# Designing a minibinder against a Magnetobacterium Archease domain-containing protein

Target, an Archease domain-containing protein from Magnetobacterium: MSGYEEIDIAGDIGLKIYGSNLEELFANAAVGLYSFITDADDLRDTTSITVDVTEETTPRLLVAWLNELIYRFDVDDFIGKTVAITDIDDQHIRAELTGEPFDLQRHQRGILVKAATYHRLNIERQGQQLIATVICDV

Starting binder: MLSPEEKKLYYEIYRRLDRLAAERGFNTIEAVEEALREVVAGLPPHLAAAKDEIVAEYREKFEENGPAPEEESYEIARDSAARLKEALEQ

The two are predicted to dock like this:
């Protein structure tokens, strides 16, 4: 089962994200975000970045996490292949991502994602699974 | 085009407006004006001028149509952020 689904609610594009815990949820969120940006079958691990984000609540943290990744793509063209979360709790995530800069010669252009938003933002637990909904501005 | 520093500023403006719209609702002109005033506080004067123009336009719209439905807060935040971005771009 995929760790995320792309959603379209009345023209609002976003992600439904699954995880058995916060670490898996946030990792799958990042993978889902990058799947919007590019359909990259053969990403390389030539570049590494560190992301360290703190917020007051877990839903805010998820939005901030995704917006930091959007920012890193906007300014450095960075596309993550591997997400290694080294620390996470309800208010903080530290991760190392490895991947490479987007390259028009090698990568397919996807959707321009302007932001992850608070619109319809939700994280809930159903049994042993966390489920998040994040609407993106595209 | 925005510099990296201007892009960081824009993303912070966007995030703050998006959060305020979700937490407070932008269904009245008072809510919109207060949020925009908070977001541009301490930033360059041309953003304050852009904020005044945004507020003036939404004030007219709310006077004609009444308060916005709470569901439209997202669109108002998006529009406001885009217009502040335009002000940053000159």
């Amino acid at each position: 089962m995929s760790g995320y689904e792309e959603i379209d609610i009345a023209g609002d594009i976003g992600l439904k994200i699954y995880g058995s815990n916060l670490e898996e949820l946030f990792a799958n969120a990042a993978v889902g975000l990058y799947s919007f940006i590019t359909d990259a079958d053969d990403l390389r691990d030539t570049t590494s970045i560190t992301v360290d984000v703190t917020e007051e609540t877990t839903p805010r943290l998820l939005v901030a996490w995704l917006n930091e990744l959007i920012y890193r793509f906007d300014v450095d063209d960075f596309i993550g292949k591997t997400v290694a979360i080294t620390d996470i709790d309800d208010q903080h995530i530290r991760a190392e991502l490895t991947g490479e800069p987007f390259d028009l010669q090698r990568h397919q252009r996807g959707i321009l994602v302007k932001a992850a938003t608070y619109h319809r933002l939700n994280i809930e637990r159903q049994g042993q699974q966390l489920i998040a909904t994040v609407i993106c501005d595209v | 085009m925005l510099s990296p520093e201007e892009k960081k500023l824009y993303y912070e403006i966007y995030r703050r407006l998006d959060r305020l719209a979700a937490e407070r609702g932008f269904n009245t002109i008072e809510a919109v004006e207060e949020a925009l005033r908070e977001v541009v506080a301490g930033l360059p004067p041309h953003l304050a001028a852009a904020k005044d123009e945004i507020v003036a336009e939404y004030r007219e719209k709310f006077e004609e149509n009444g308060p916005a439905p709470e569901e439209e807060s997202y669109e108002i935040a998006r529009d406001s952020a885009a217009r502040l971005k335009e002000a940053l771009e000159q």

Every structure and binding effect here came from computation rather than measurement.

Trial 1. The changes were R15Q and A22S, in the binder's helix 1. Arg15 had formed a salt bridge with target Glu55, and Ala22 had rested on target Tyr118. Predicted binding improved greatly, and this became the baseline. Gln15 packed against target Asn67, while Ser22 only grazed Tyr118. Binder Lys7 and Tyr11 also reached target Val75 and Ile70, respectively. The helix may have seated more snugly, though neither change could be credited alone.

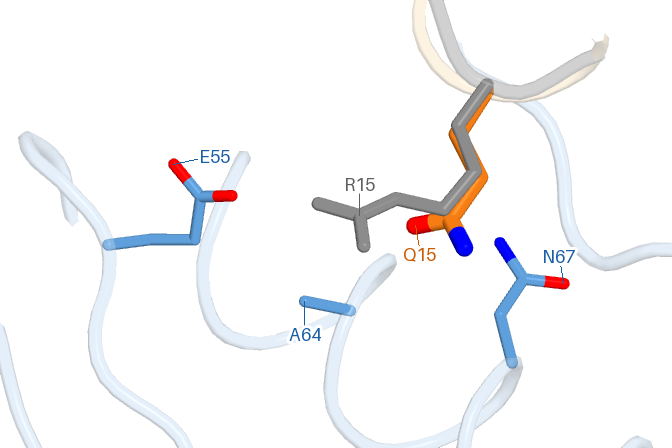
R15Q near target Glu55, Ala64 and Asn67, with the old side chain gray, the new one orange and target residues blue. Each close-up shows one of several predicted models, with close polar atoms joined by dashes; the discussion ignores those that don't recur across predictions.

Trial 2. D18L replaced a helix 1 aspartate that touched target Thr117 and Tyr118 and hydrogen-bonded to the Tyr118 backbone. The variant ranked far lower and was dropped. No reliable pose emerged. Leucine's side chain cannot hydrogen-bond, so it probably left that backbone without a polar partner.

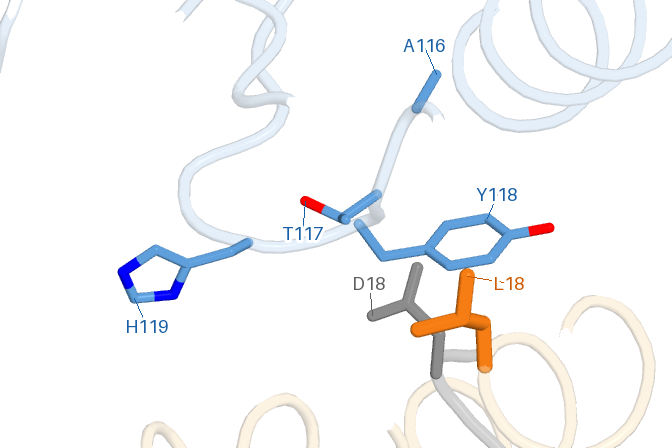
D18L beside target Ala116, Thr117, Tyr118 and His119.

Trial 3. D18E lengthened the same aspartate, while Y74F removed the hydroxyl from a helix 4 tyrosine lying against target Thr117 and His119. The pair scored far below the baseline. Glu18 kept the backbone hydrogen bond but no longer packed on Tyr118, and Phe74 traded Thr117 for Tyr118. Either shift might have spoiled the fit along this target loop.

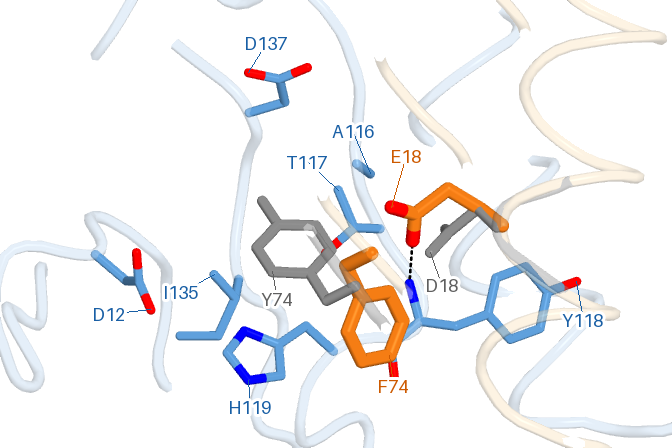
Y74F and D18E with target residues including Thr117, Tyr118 and His119.

Trial 4. Binder Tyr11 lay against target Ile70, Tyr71 and Asp74, hydrogen-bonding to the last, and Y11G removed its side chain. Predicted binding was sharply reduced. The binder could not be placed with confidence. Glycine offered neither packing nor a side-chain hydrogen bond, and its flexibility may also have loosened helix 1.

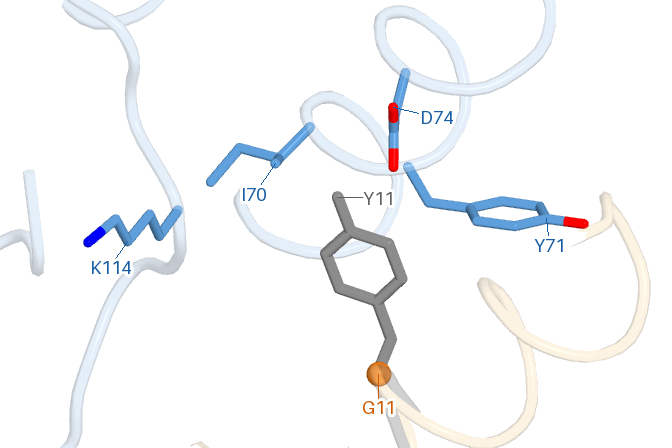
Y11G laid onto the earlier pose, by target Ile70, Tyr71, Asp74 and Lys114.

Trial 5. E23P put proline in helix 1, where the glutamate had made a salt bridge with target Arg60. This was predicted to destabilize the complex severely. Pro23 had no lasting contact with the target. Beyond losing the charge pair, it may have distorted the helix, since proline lacks a backbone amide hydrogen.

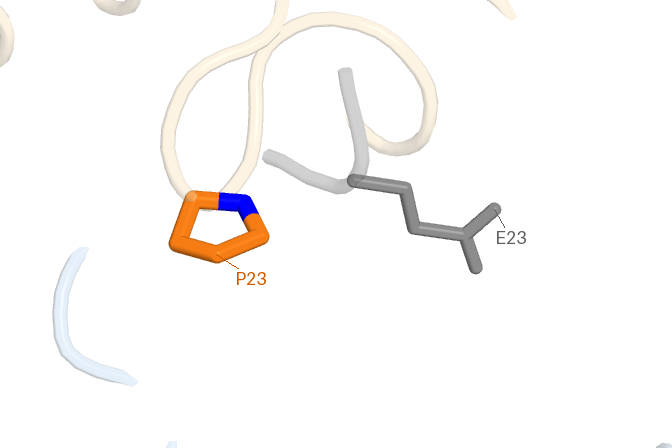
E23P, with the old binder laid onto the new pose and no target residue near enough to draw.

Trial 6. K8V exchanged a helix 1 lysine resting on target Tyr71 for valine. By the score, the variant was much inferior. Val8 still touched Tyr71, so the contacts did not explain the loss. Valine's poor helix propensity was one possible cause.

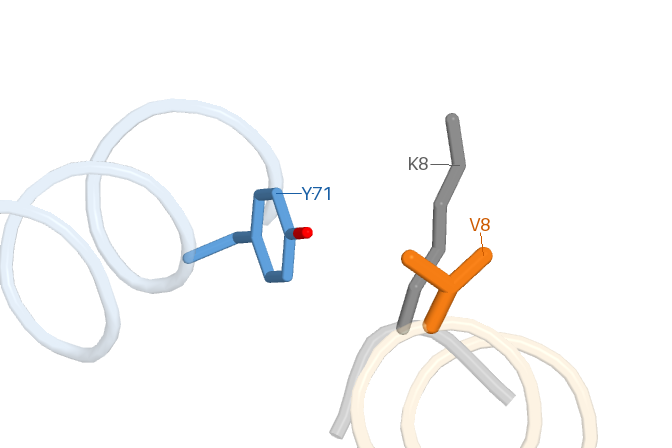
K8V next to target Tyr71.

Trial 7. Y14G and R78T altered two partners of target Asp137. Tyr14, in helix 1, had hydrogen-bonded to it and packed on target Ala115, while Arg78, in helix 4, had formed a salt bridge with it. The design ranked far below the baseline. Gly14 held no stable contact and Thr78 merely brushed Asp137. Binder Arg19 gained a salt bridge with target Glu55, but that apparently could not offset leaving Asp137 without either partner.

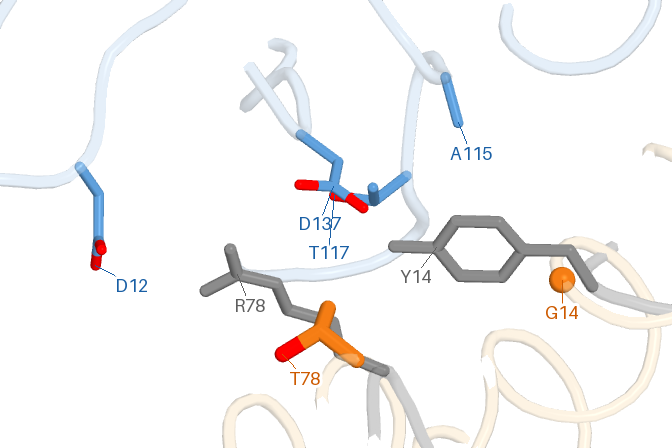
Y14G and R78T near target Asp12, Ala115, Thr117 and Asp137.

Trial 8. Y11E and D18S came together, replacing the binder's hydrogen-bonding partners for target Asp74 and the Tyr118 backbone. Predicted binding fell steeply. The binder adopted a different pose, with Glu11 skimming target Tyr71 and Val75, and Ser18 making no consistent contact. Repulsion between Glu11 and Asp74 was a plausible cause, although this trial could not separate the changes.

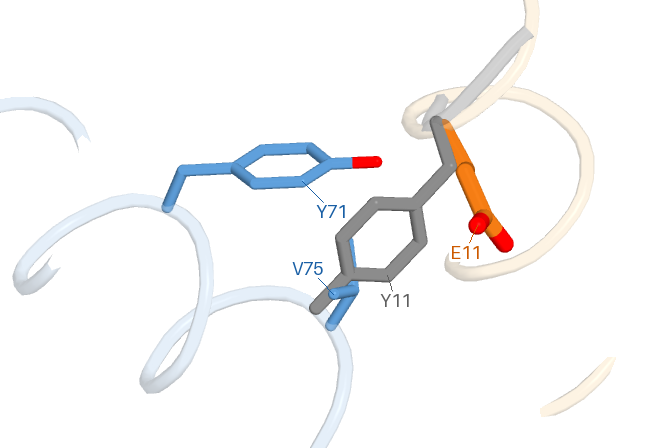
Y11E near target Tyr71 and Val75, with the old binder laid onto the new pose.

Trial 9. Lys7, in helix 1, formed a salt bridge with target Asp74 and packed against it and Val75. K7R kept the positive charge. The variant scored below the baseline. Arg7 retained the salt bridge and Val75 contact and hydrogen-bonded to the Asp74 backbone, so the contacts offered no clear explanation. Its bulkier tip may have fitted less comfortably.

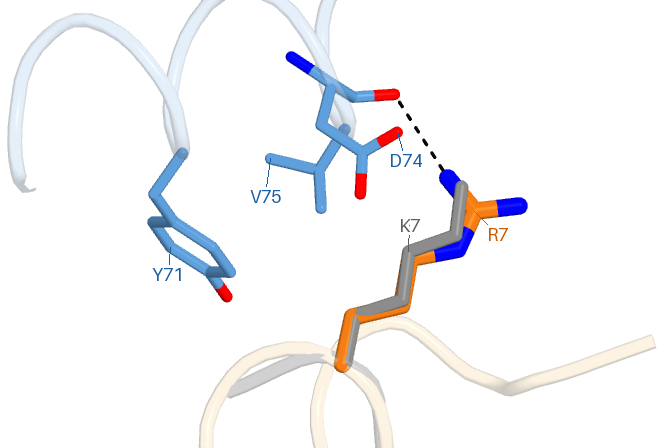
K7R beside target Tyr71, Asp74 and Val75.

Trial 10. Y11H put a smaller ring in place of the tyrosine that touched target Ile70, Tyr71 and Asp74. It proved superior by the score and became the baseline, joining R15Q and A22S. His11 gave up Ile70 but still packed on Tyr71 and hydrogen-bonded to Asp74, while binder Arg19 gained a salt bridge with target Glu55. The compact ring perhaps preserved the useful interactions while letting the helix settle better.

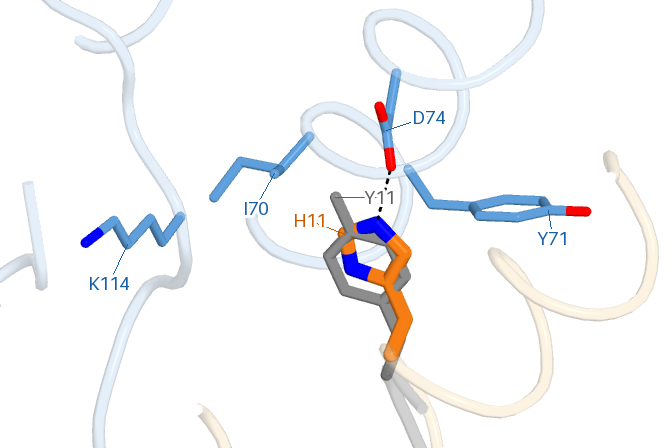
Y11H among target Ile70, Tyr71, Asp74 and Lys114.

Trial 11. D18Q substituted a longer, neutral amide for the aspartate bonded to the target's Tyr118 backbone. The design ranked much lower. Gln18 touched only Thr117, the hydrogen bond was gone, and binder Tyr74 shifted from Thr117 to Tyr118. Polarity alone seemed insufficient, perhaps because the side chain was too long.

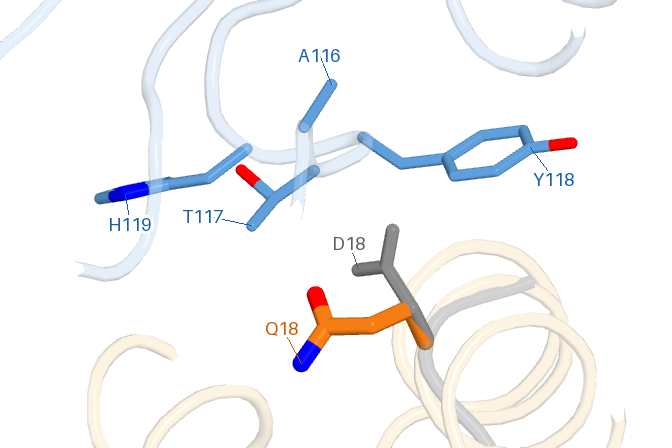
D18Q facing target Ala116, Thr117, Tyr118 and His119.

Trial 12. K7E and H11D introduced acids at two binder positions that engaged target Asp74, Lys7 through a salt bridge and His11 through a hydrogen bond. Together they were predicted to destabilize the complex greatly. No trustworthy pose was found. Two carboxylates would probably repel Asp74, though their separate contributions were unknown.

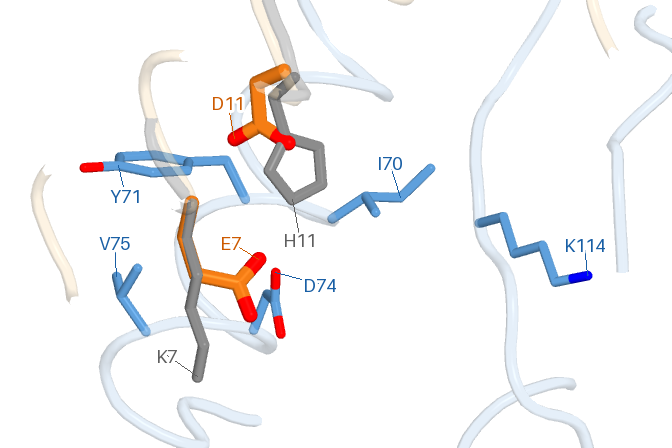
K7E and H11D laid onto the earlier pose, near target residues including Tyr71, Asp74 and Val75.

Trial 13. Y10F removed the hydroxyl from a helix 1 tyrosine that barely reached target Lys114, and E23P again replaced the partner of target Arg60. The result scored far below the baseline and had no dependable pose. Proline had been damaging alone and was the likelier cause, leaving the effect of Phe10 unresolved.

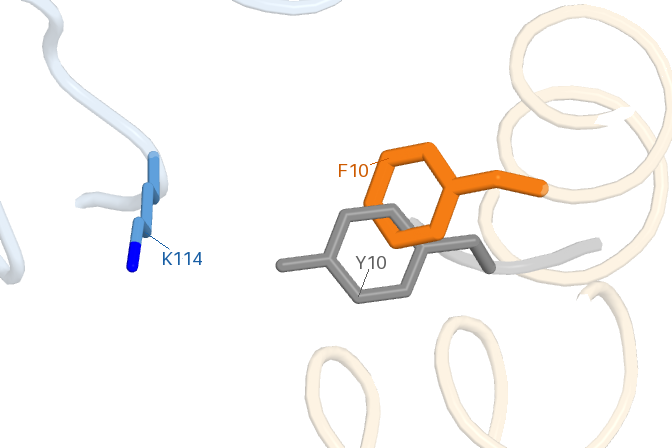
Y10F near target Lys114.

Trial 14. D18S, now by itself, shortened the aspartate that met target Thr117 and Tyr118. Predicted binding was essentially unchanged, and the baseline kept Asp18. Ser18 preserved both contacts and the hydrogen bond to the Tyr118 backbone. Binder Pro4 and Lys7 gained contacts with target Tyr71, while Arg19 lost its bridge to target Glu55. A short hydrogen-bonding side chain apparently sufficed without a charge, which also pointed toward Glu11 as the trouble in trial 8.

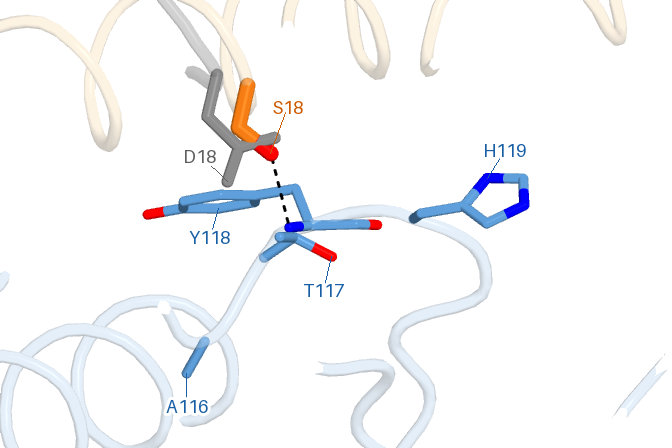
D18S alongside target Ala116, Thr117, Tyr118 and His119.

Trial 15. Q15D and R78H replaced the glutamine lying on target Asn67 and the arginine paired with target Asp137. This design was far inferior by the score. Its placement was uncertain. Histidine, shorter and mostly neutral, would struggle to maintain the salt bridge, and Asp15 might have been repelled by target Glu55. Either could have caused the loss.

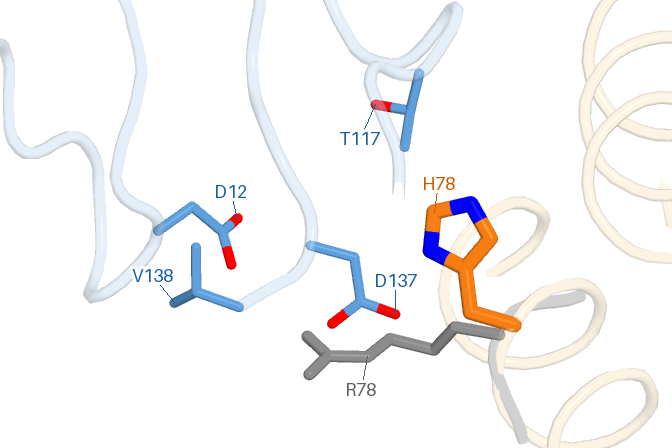
R78H laid onto the earlier pose, by target Asp12, Thr117, Asp137 and Val138.

Trial 16. D18V placed a branched, nonpolar residue where the aspartate bonded to the target's Tyr118 backbone. Predicted binding was greatly reduced. As with leucine, no convincing pose resulted. Since valine is compact, this suggested that the position needed hydrogen bonding as well as small size.

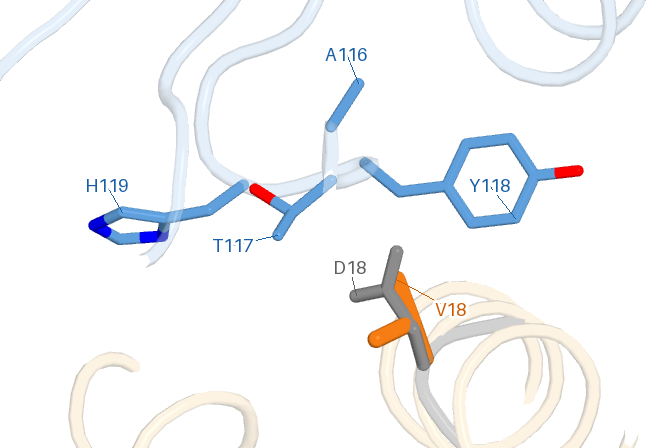
D18V laid onto the earlier pose, by target Ala116, Thr117, Tyr118 and His119.

Trial 17. K7Q neutralized the lysine paired with target Asp74, and Y74S removed the binder ring lying on target Thr117 and His119. The variant ranked far lower. Gln7 touched target Tyr71 and Val75 and hydrogen-bonded to Asp74, but made no salt bridge. Ser74 touched only His119, and binder Arg78 lost its bridge to target Asp137. Weakened charge pairing at both sites may have outweighed the new contacts.

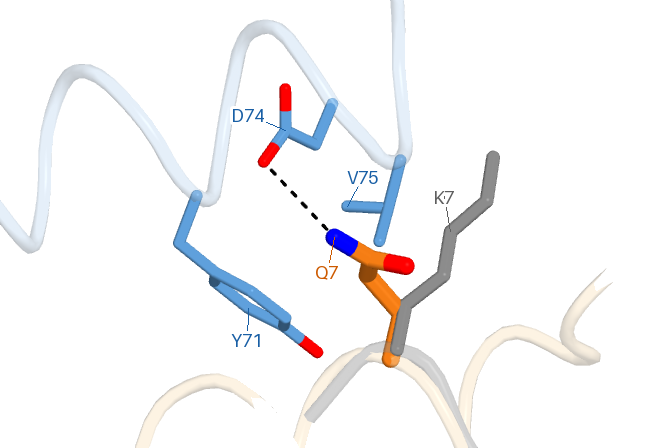
K7Q near target Tyr71, Asp74 and Val75.

The best design was the baseline from trial 10, carrying Y11H, R15Q and A22S. It ranked far above the starting binder, with a confidently predicted interface.

Final binder: MLSPEEKKLYHEIYQRLDRLASERGFNTIEAVEEALREVVAGLPPHLAAAKDEIVAEYREKFEENGPAPEEESYEIARDSAARLKEALEQ

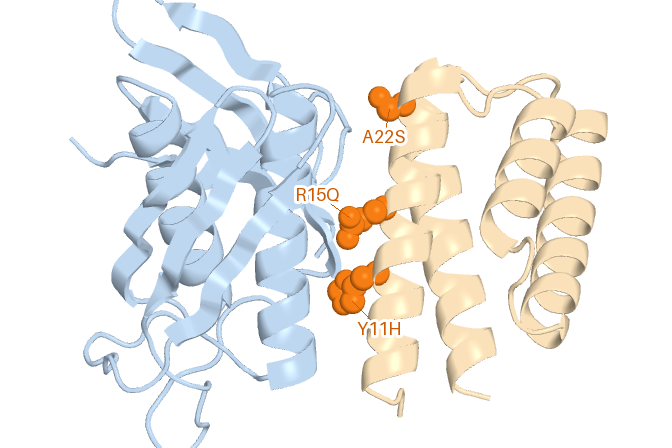
The final complex, with the target pale blue, the binder pale orange and side chains that differ from the start as orange spheres.

For this target, the predictions favored an interface carried mainly by binder helix 1. Around target Tyr71 and Asp74, they preferred lysine to arginine at position 7, lysine to valine at 8, and a hydrogen-bonding ring at 11, with histidine ahead of tyrosine. At the target's Tyr118 backbone, position 18 needed a short polar side chain, either aspartate or serine. Gln15 on target Asn67 and Ser22 on Tyr118 were favored as a pair, and Glu23 supplied a salt bridge to target Arg60.

The best model also engaged target Asp137 with Tyr14 and Arg78, laid Tyr74 against target Thr117 and His119, and paired Arg19 with target Glu55 and Glu71 with target Arg120, although none of these binder residues was tested alone. The predictions argued against acids facing target Asp74, nonpolar or longer side chains at 18, glycine in place of the interface rings, and proline at 23.